# Side-chain substitutions in a minibinder against a Kribbella NUDIX protein

The site on this NUDIX domain-containing protein from Kribbella poses a mixed chemical problem. Hydrophobic side chains lie beside a charged arginine and serine-bearing loops, so a binder has to cover nonpolar surface while accommodating the polar groups around it. No design here has been made or assayed; all structures and outcomes are computed.

Target sequence: MTLRRSVECWLTHADGEILLLHVPPSASLPQGFWQPLTGGVEAAEKPLQAAVRDVREKTGQQVDPAAFRFMDDGVRVQVSADFEVVKSLYVVELPSREIATAPAAHDDHRWMATGEVGALLHWQSNRETWQRISALL

Starting binder, 63 residues: MIFVLKVLIKEAKEIIAELEKELEDMDDGGKKSKDSEDQIIAKMMQANQILIMLESILKELEQ

Here is the predicted structure of the unmutated complex.
């Protein structure tokens, strides 16, 4: 059993909308898919450090660690029989709606009203974490 | 039908194992993958959904 530590960040703005990022199309997923910001936790990092770095890398915004609201830890997603992702969940308000996407990771972004987020999410695991997060907002 | 399902199941498992190795190689600082981490994980999840479906069908046929 392989465990990969990851962060999942639900990015907001003062207007209450949620940022979703589009993973580019590939042969097996020709439409790509929409997701919250996610990224691996490196060996020398704590989850909060990974979250701050991931937000900077994928949005271009350096956000103070104190602005990250911790929501949950130990959230497991079964990727395959022998591979799980274990997530730490955060909510963080971005100071700007302008997103400098990292083209290798994402080819589009969209600010969504909270009521519309669930329908755009491709993965059931993201819909489940969104349901938990949105109930606490 | 059962033989073909067993072949497809084996192939799906091999694809998943190759993707796990690809992700592991990226973690070691390699830039050898053409896909991002999110794309590799997405491929693994999709292949696993297919594998579960094939295994369910096989289980019903062997009953």
């Amino acid at each position: 059993m392989t465990l990969r530590r990851s962060v999942e960040c639900w990015l907001t703005h003062a207007d209450g909308e949620i940022l979703l990022l589009h993973v580019p199309p590939s042969a097996s997923l020709p439409q790509g898919f929409w997701q919250p910001l996610t990224g691996g936790v490196e060996a020398a990092e704590k989850p909060l450090q990974a979250a701050v770095r991931d937000v900077r890398e994928k949005t271009g915004q350096q956000v103070d660690p104190a602005a990250f609201r911790f929501m949950d830890d130990g959230v497991r997603v079964q990727v395959s029989a022998d591979f799980e992702v274990v997530k730490s969940l955060y909510v963080v308000e971005l100071p700007s709606r302008e997103i400098a996407t990292a083209p290798a990771a994402h080819d589009d972004h969209r600010w969504m009203a909270t009521g519309e987020v669930g329908a755009l999410l491709h993965w059931q695991s993201n819909r489940e974490t969104w349901q938990r997060i949105s109930a606490l907002l | 039908m059962i033989f073909v399902l067993k072949v497809l199941i084996k192939e799906a498992k091999e694809i998943i194992a190759e993707l796990e190795k690809e992700l592991e190689d990226m973690d070691d600082g390699g830039k050898k993958s053409k896909d991002s981490e999110d794309q590799i994980i997405a491929k693994m999840m999709q292949a696993n959904q297919i594998l579960i479906m094939l295994e369910s069908i096989l289980k019903e046929l062997e009953q």

The binder uses two helices. On helix 1, E20, L23 and D27 meet target S80, F83 and R4. Helix 2 runs from target R4 and V23 past F33, W123 and V79, and also touches the loop spanning P24 to L29. Every substitution is in the binder, and each variant is compared with the baseline, the best design so far.

## E20V+E37L

E20V+E37L is predicted to weaken binding. In the baseline, binder E20 on helix 1 hydrogen-bonds to target S80 and rests on F83, while E37 on helix 2 forms a salt bridge with target R4. Neither replacement can make those polar contacts. The variant has no reliable pose, and the two effects cannot be separated.

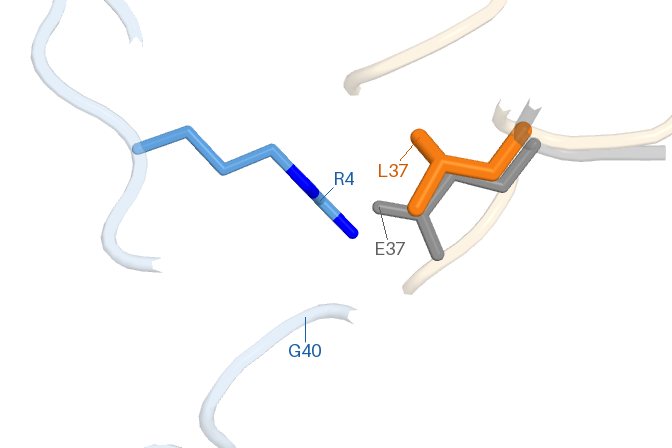
E37L near target R4 and G40, with the old side chain gray, the new one orange and target residues blue. The close-ups each come from a single predicted structure, whose polar contacts are dashed; the discussion ignores those that don't recur across predictions.

## E20D+L23E

With E20D+L23E, the modelled interface deteriorates. Aspartate keeps the charge at binder position 20 but has less reach toward target S80. Glutamate puts a carboxylate where binder L23 lies against target R4 and F83. Either could be costly, but no dependable pose is available to check.

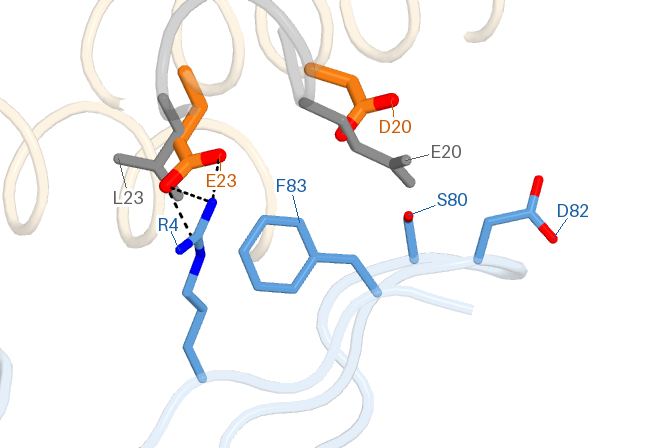
L23E and E20D with target R4, S80, D82 and F83.

## E20L+A42V

E20L+A42V is predicted to weaken binding greatly, and the binder's placement becomes uncertain. Leucine cannot hydrogen-bond to target S80. On helix 2, A42 sets its methyl group against target F33 and W123, where a branched valine may not fit.

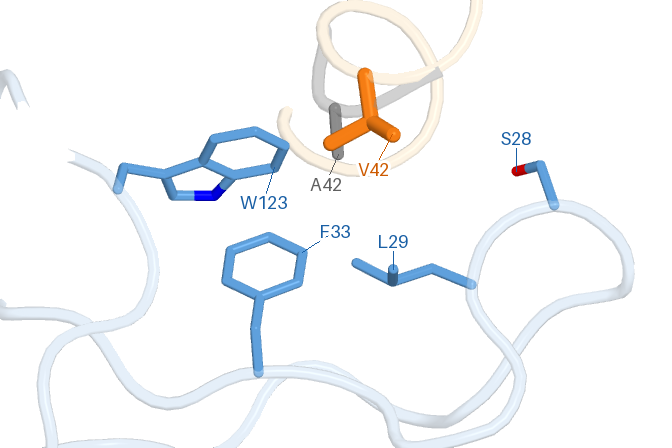
A42V with target S28, L29, F33 and W123.

## E20L+L23D

The modelled interface deteriorates under E20L+L23D, again without a trustworthy pose. The pair removes the hydrogen-bonding group facing target S80 and the leucine covering R4 and F83. Both acids tried at binder position 23 accompany losses despite the nearby arginine, although each comes with a change at position 20.

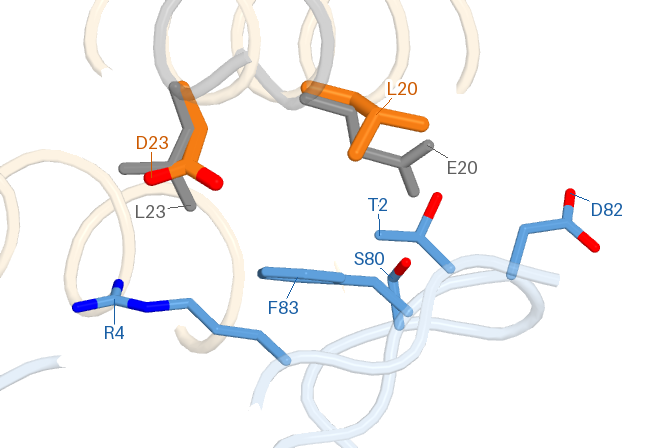
E20L and L23D with target T2, R4, S80, D82 and F83.

## E37Q+N48T

E37Q+N48T leaves predicted binding about the same. Binder Q37 holds target R4 by a hydrogen bond in place of the salt bridge. Further along helix 2, T48 only grazes target V77, Q78 and V79, whereas N48 sits against V79 and S80.

The pose also shifts. Binder I16 now meets target V79, K34 meets target E42, and D35 comes near the like charge of target E57. Binder D38 loses its hydrogen bonds to target Q35 and T38, and Q39 loses its bond to the P24 backbone. Gains and losses may cancel, and the starting design remains the baseline.

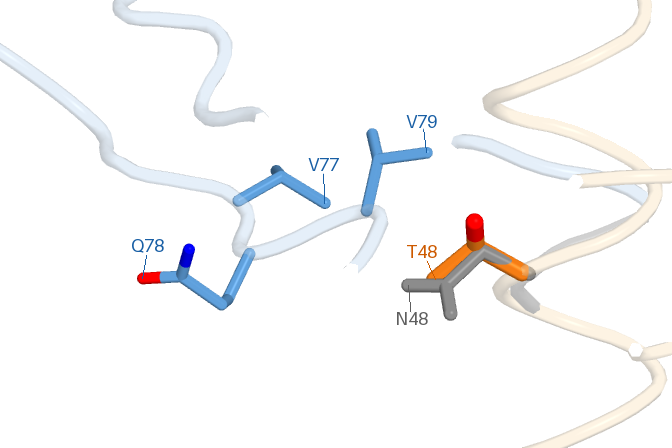
N48T with target V77, Q78 and V79, the old binder overlaid on the new pose.

## A42I+Q46F

A42I+Q46F is predicted to weaken binding and yields no convincing pose. Isoleucine adds bulk facing target F33 and W123. Binder Q46, on helix 2, lies against target S28 and L29 and hydrogen-bonds to the S28 backbone, a bond phenylalanine cannot make. Crowding or the missing bond could be responsible.

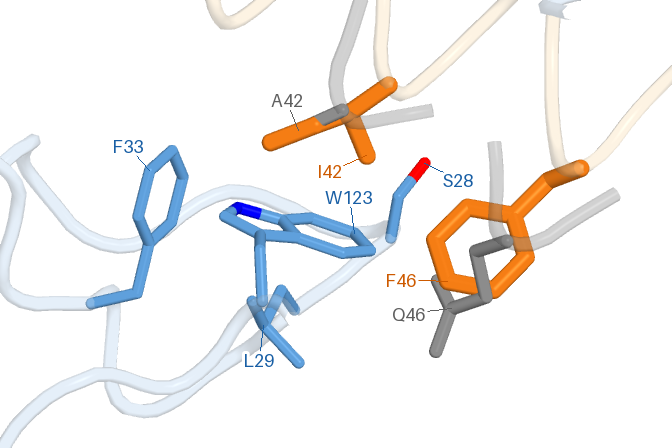
A42I and Q46F with target S28, L29, F33 and W123.

## D35L+E37A

The modelled interface improves with D35L+E37A, which becomes the baseline. Binder D35, in the loop before helix 2, has no stable target contact, and L35 only brushes target S26. A37 gives up the salt bridge and scarcely reaches target R4. These contacts do not explain the gain, and neither substitution can take the credit alone, but this salt bridge appears dispensable.

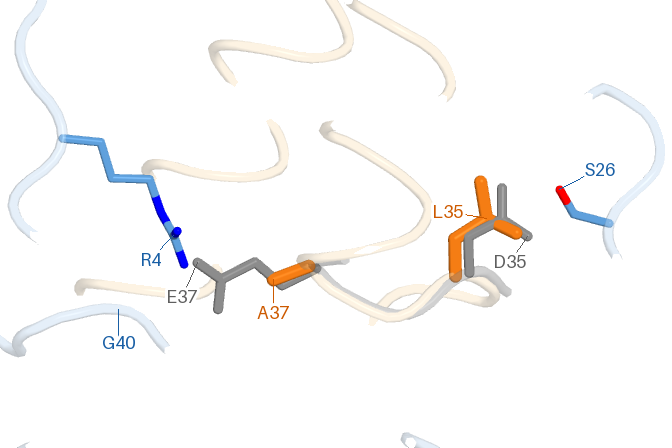
E37A and D35L with target R4, S26 and G40.

## A42G

A42G is predicted to strengthen binding and is carried forward. Without the methyl group that rests on target F33 and W123, binder position 42 makes only light contact with them and with L29. Binder Q39 gains a hydrogen bond to the target P25 backbone, while Q46 stops packing against S28.

Glycine usually destabilizes a helix, but here it may let helix 2 settle more comfortably against the aromatic rings. Limited space would also fit the losses in the paired variants containing valine or isoleucine.

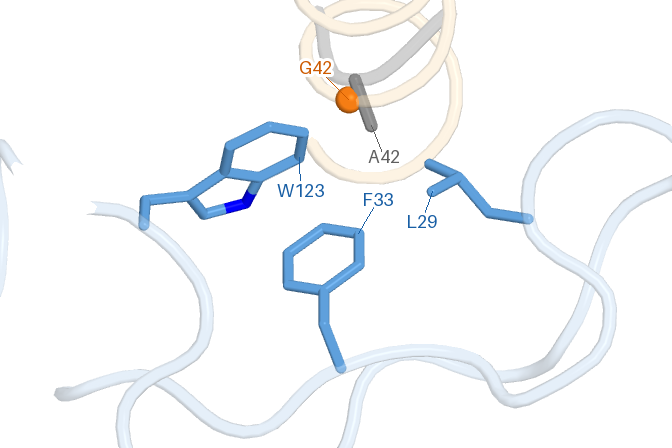
A42G with target L29, F33 and W123.

## M45H

M45H makes the modelled interface deteriorate sharply, leaving no credible pose. Binder M45, on helix 2, nestles against target V79 and W123. A rigid, polar imidazole is probably a poor match for surfaces that a flexible, nonpolar chain can follow.

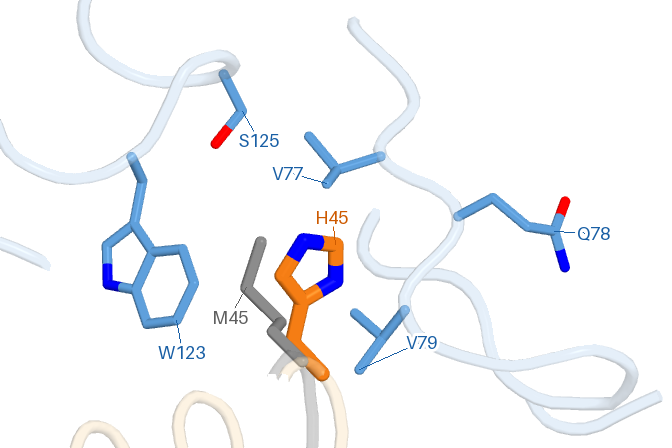
M45H with target V77, Q78, V79, W123 and S125.

## E14D

Predicted binding is essentially unchanged by E14D, which is not kept. Neither acid at this helix 1 position holds a contact with the target, so the shorter chain has little to disturb.

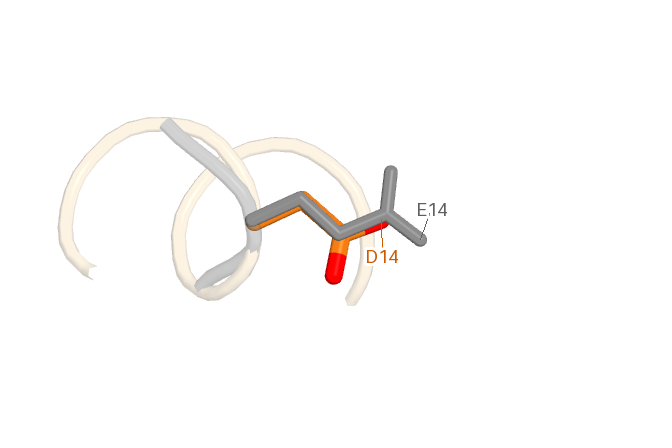
E14D, with no target residue close enough to draw.

## M45W

A large weakening of binding is predicted for M45W. Tryptophan still lies against target V79 and W123, and binder K43 gains packing on target S28, so the contacts alone do not account for the loss. The broad indole may fit less well than methionine, which suggests that shape matters as well as hydrophobicity.

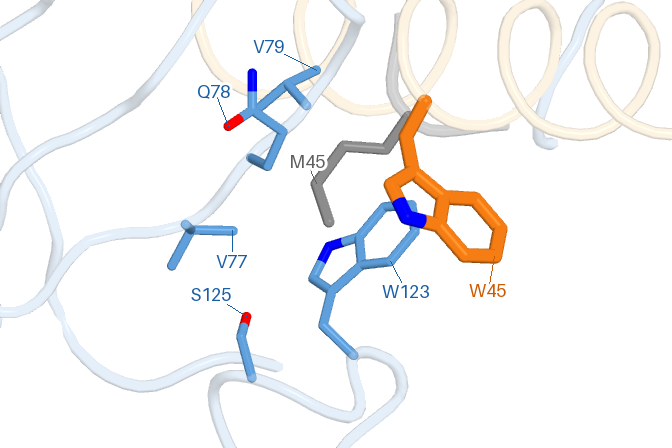
M45W with target V77, Q78, V79, W123 and S125.

## N48L

With N48L, the modelled interface deteriorates severely and the pose is unresolved. Binder N48 sits against target V79 and S80, where nonpolar surface meets polar. Leucine might seem a natural partner for the valine, but this spot may prefer a compact polar group. That would fit threonine being tolerated earlier, though with a second substitution and a shifted pose.

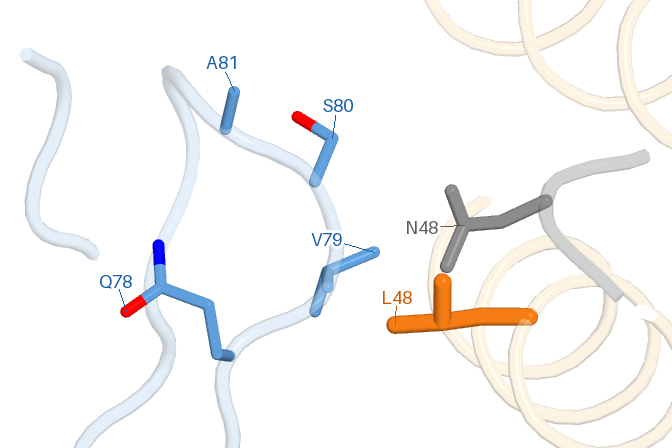
N48L with target Q78, V79, S80 and A81.

## I41V+M45E

I41V+M45E is predicted to weaken binding substantially, with no well-defined pose. On helix 2, valine shortens I41, which contacts target R4 and V79 in the baseline. Glutamate brings a charge to the hydrophobic V79 and W123. The other losses at binder position 45 make M45E the likelier cause, but the pair does not isolate it.

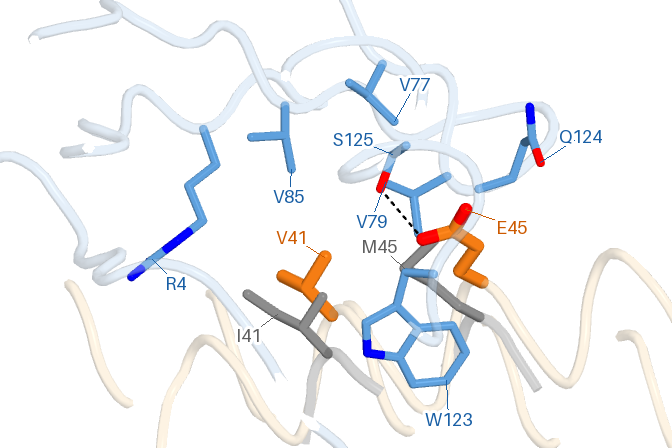
M45E and I41V with target R4, V77, V79, V85 and W123.

## A37P

The modelled interface holds steady with A37P, and alanine stays. Both residues make only glancing contact with target R4. Proline is probably tolerated because the position is near the start of helix 2, where a backbone NH is less needed.

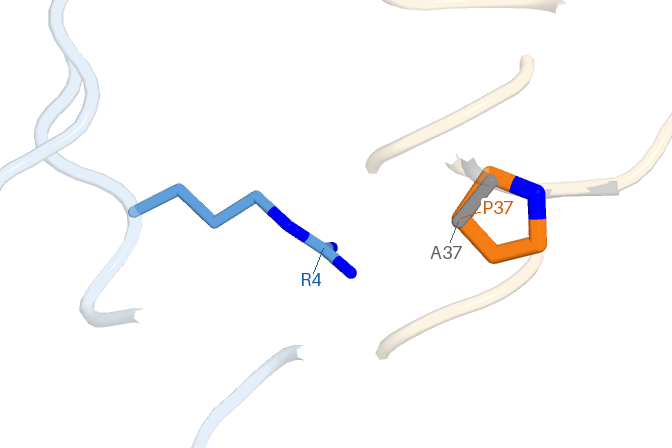
A37P beside target R4.

## K43E

K43E is predicted to strengthen binding and joins the baseline. Binder K43, on helix 2, only skims target S26, S28 and L29. E43 lies against S26, A27 and S28, hydrogen-bonding to both serines and to the backbone of A27 and S28. The likely reason is that this loop offers hydroxyl and amide donors, whose hydrogen bonds a carboxylate can accept and lysine's ammonium group cannot.

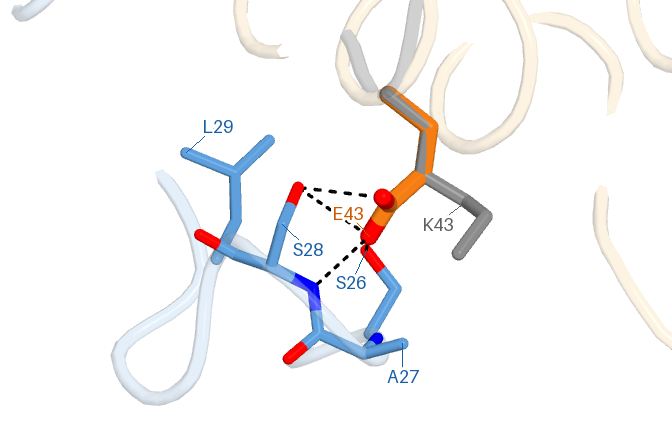
K43E with target S26, A27, S28 and L29.

## I15R

I15R makes no appreciable difference to predicted binding and is not retained. Neither residue at this helix 1 position engages the target consistently. Elsewhere, binder D38 gains a salt bridge with target K58 and Q46 regains packing on S28, without a net benefit.

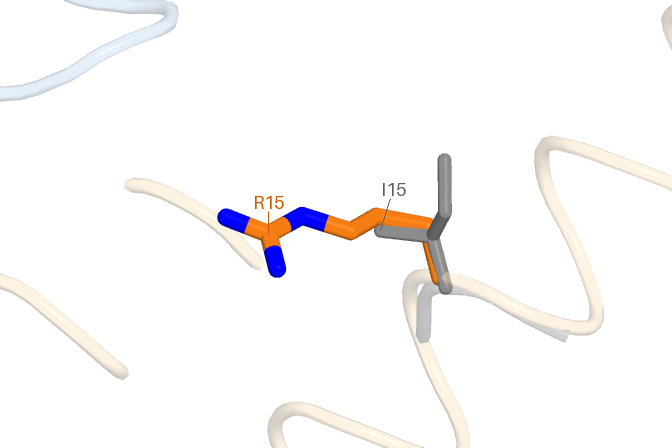
I15R, with no target residue near enough to show.

## The resulting design

The best design carries D35L+E37A+A42G+K43E. Its modelled interface is greatly improved over the start and is predicted with confidence.

Final binder: MIFVLKVLIKEAKEIIAELEKELEDMDDGGKKSKLSADQIIGEMMQANQILIMLESILKELEQ

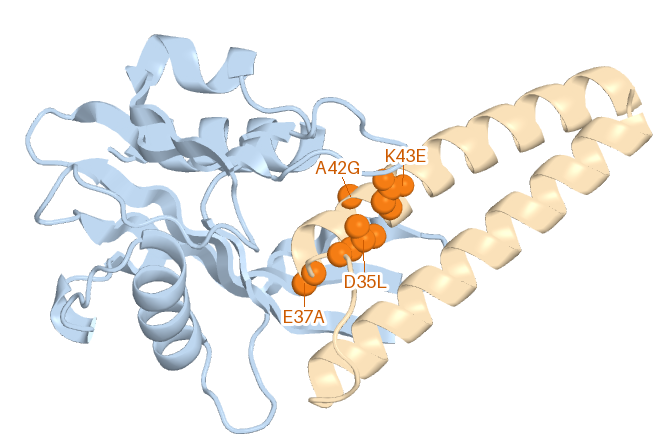
The final complex, with the target pale blue, the binder pale orange and side chains that differ from the start as orange spheres.

## What this target wants from a binder

The predictions favor a nonpolar centre on helix 2, with binder I41, M44 and M45 covering target V79, M44 reaching F83 and M45 reaching W123. Position 45 does best as methionine, while histidine and tryptophan fare badly, as does the variant containing glutamate. Position 42, opposite target F33 and W123, favors glycine, and branched side chains there appear best avoided.

Around that centre, the predictions favor glutamate at binder position 43 to accept hydrogen bonds from target S26 to S28, and a compact polar residue rather than leucine at 48. Binder D38 and Q39 rest on target V23 and hydrogen-bond to Q35 and the P24 and P25 backbone, respectively, while Q46 touches L29. These three are not tested individually.

On helix 1, the models support keeping E20 against target S80 and F83, and L23 against R4 and F83, though the evidence comes only from paired substitutions. Binder D27 retains its salt bridge to target R4, and position 37 needs no second one. The substitutions tried at positions 14 and 15, which lack steady target contacts, bring no predicted gain.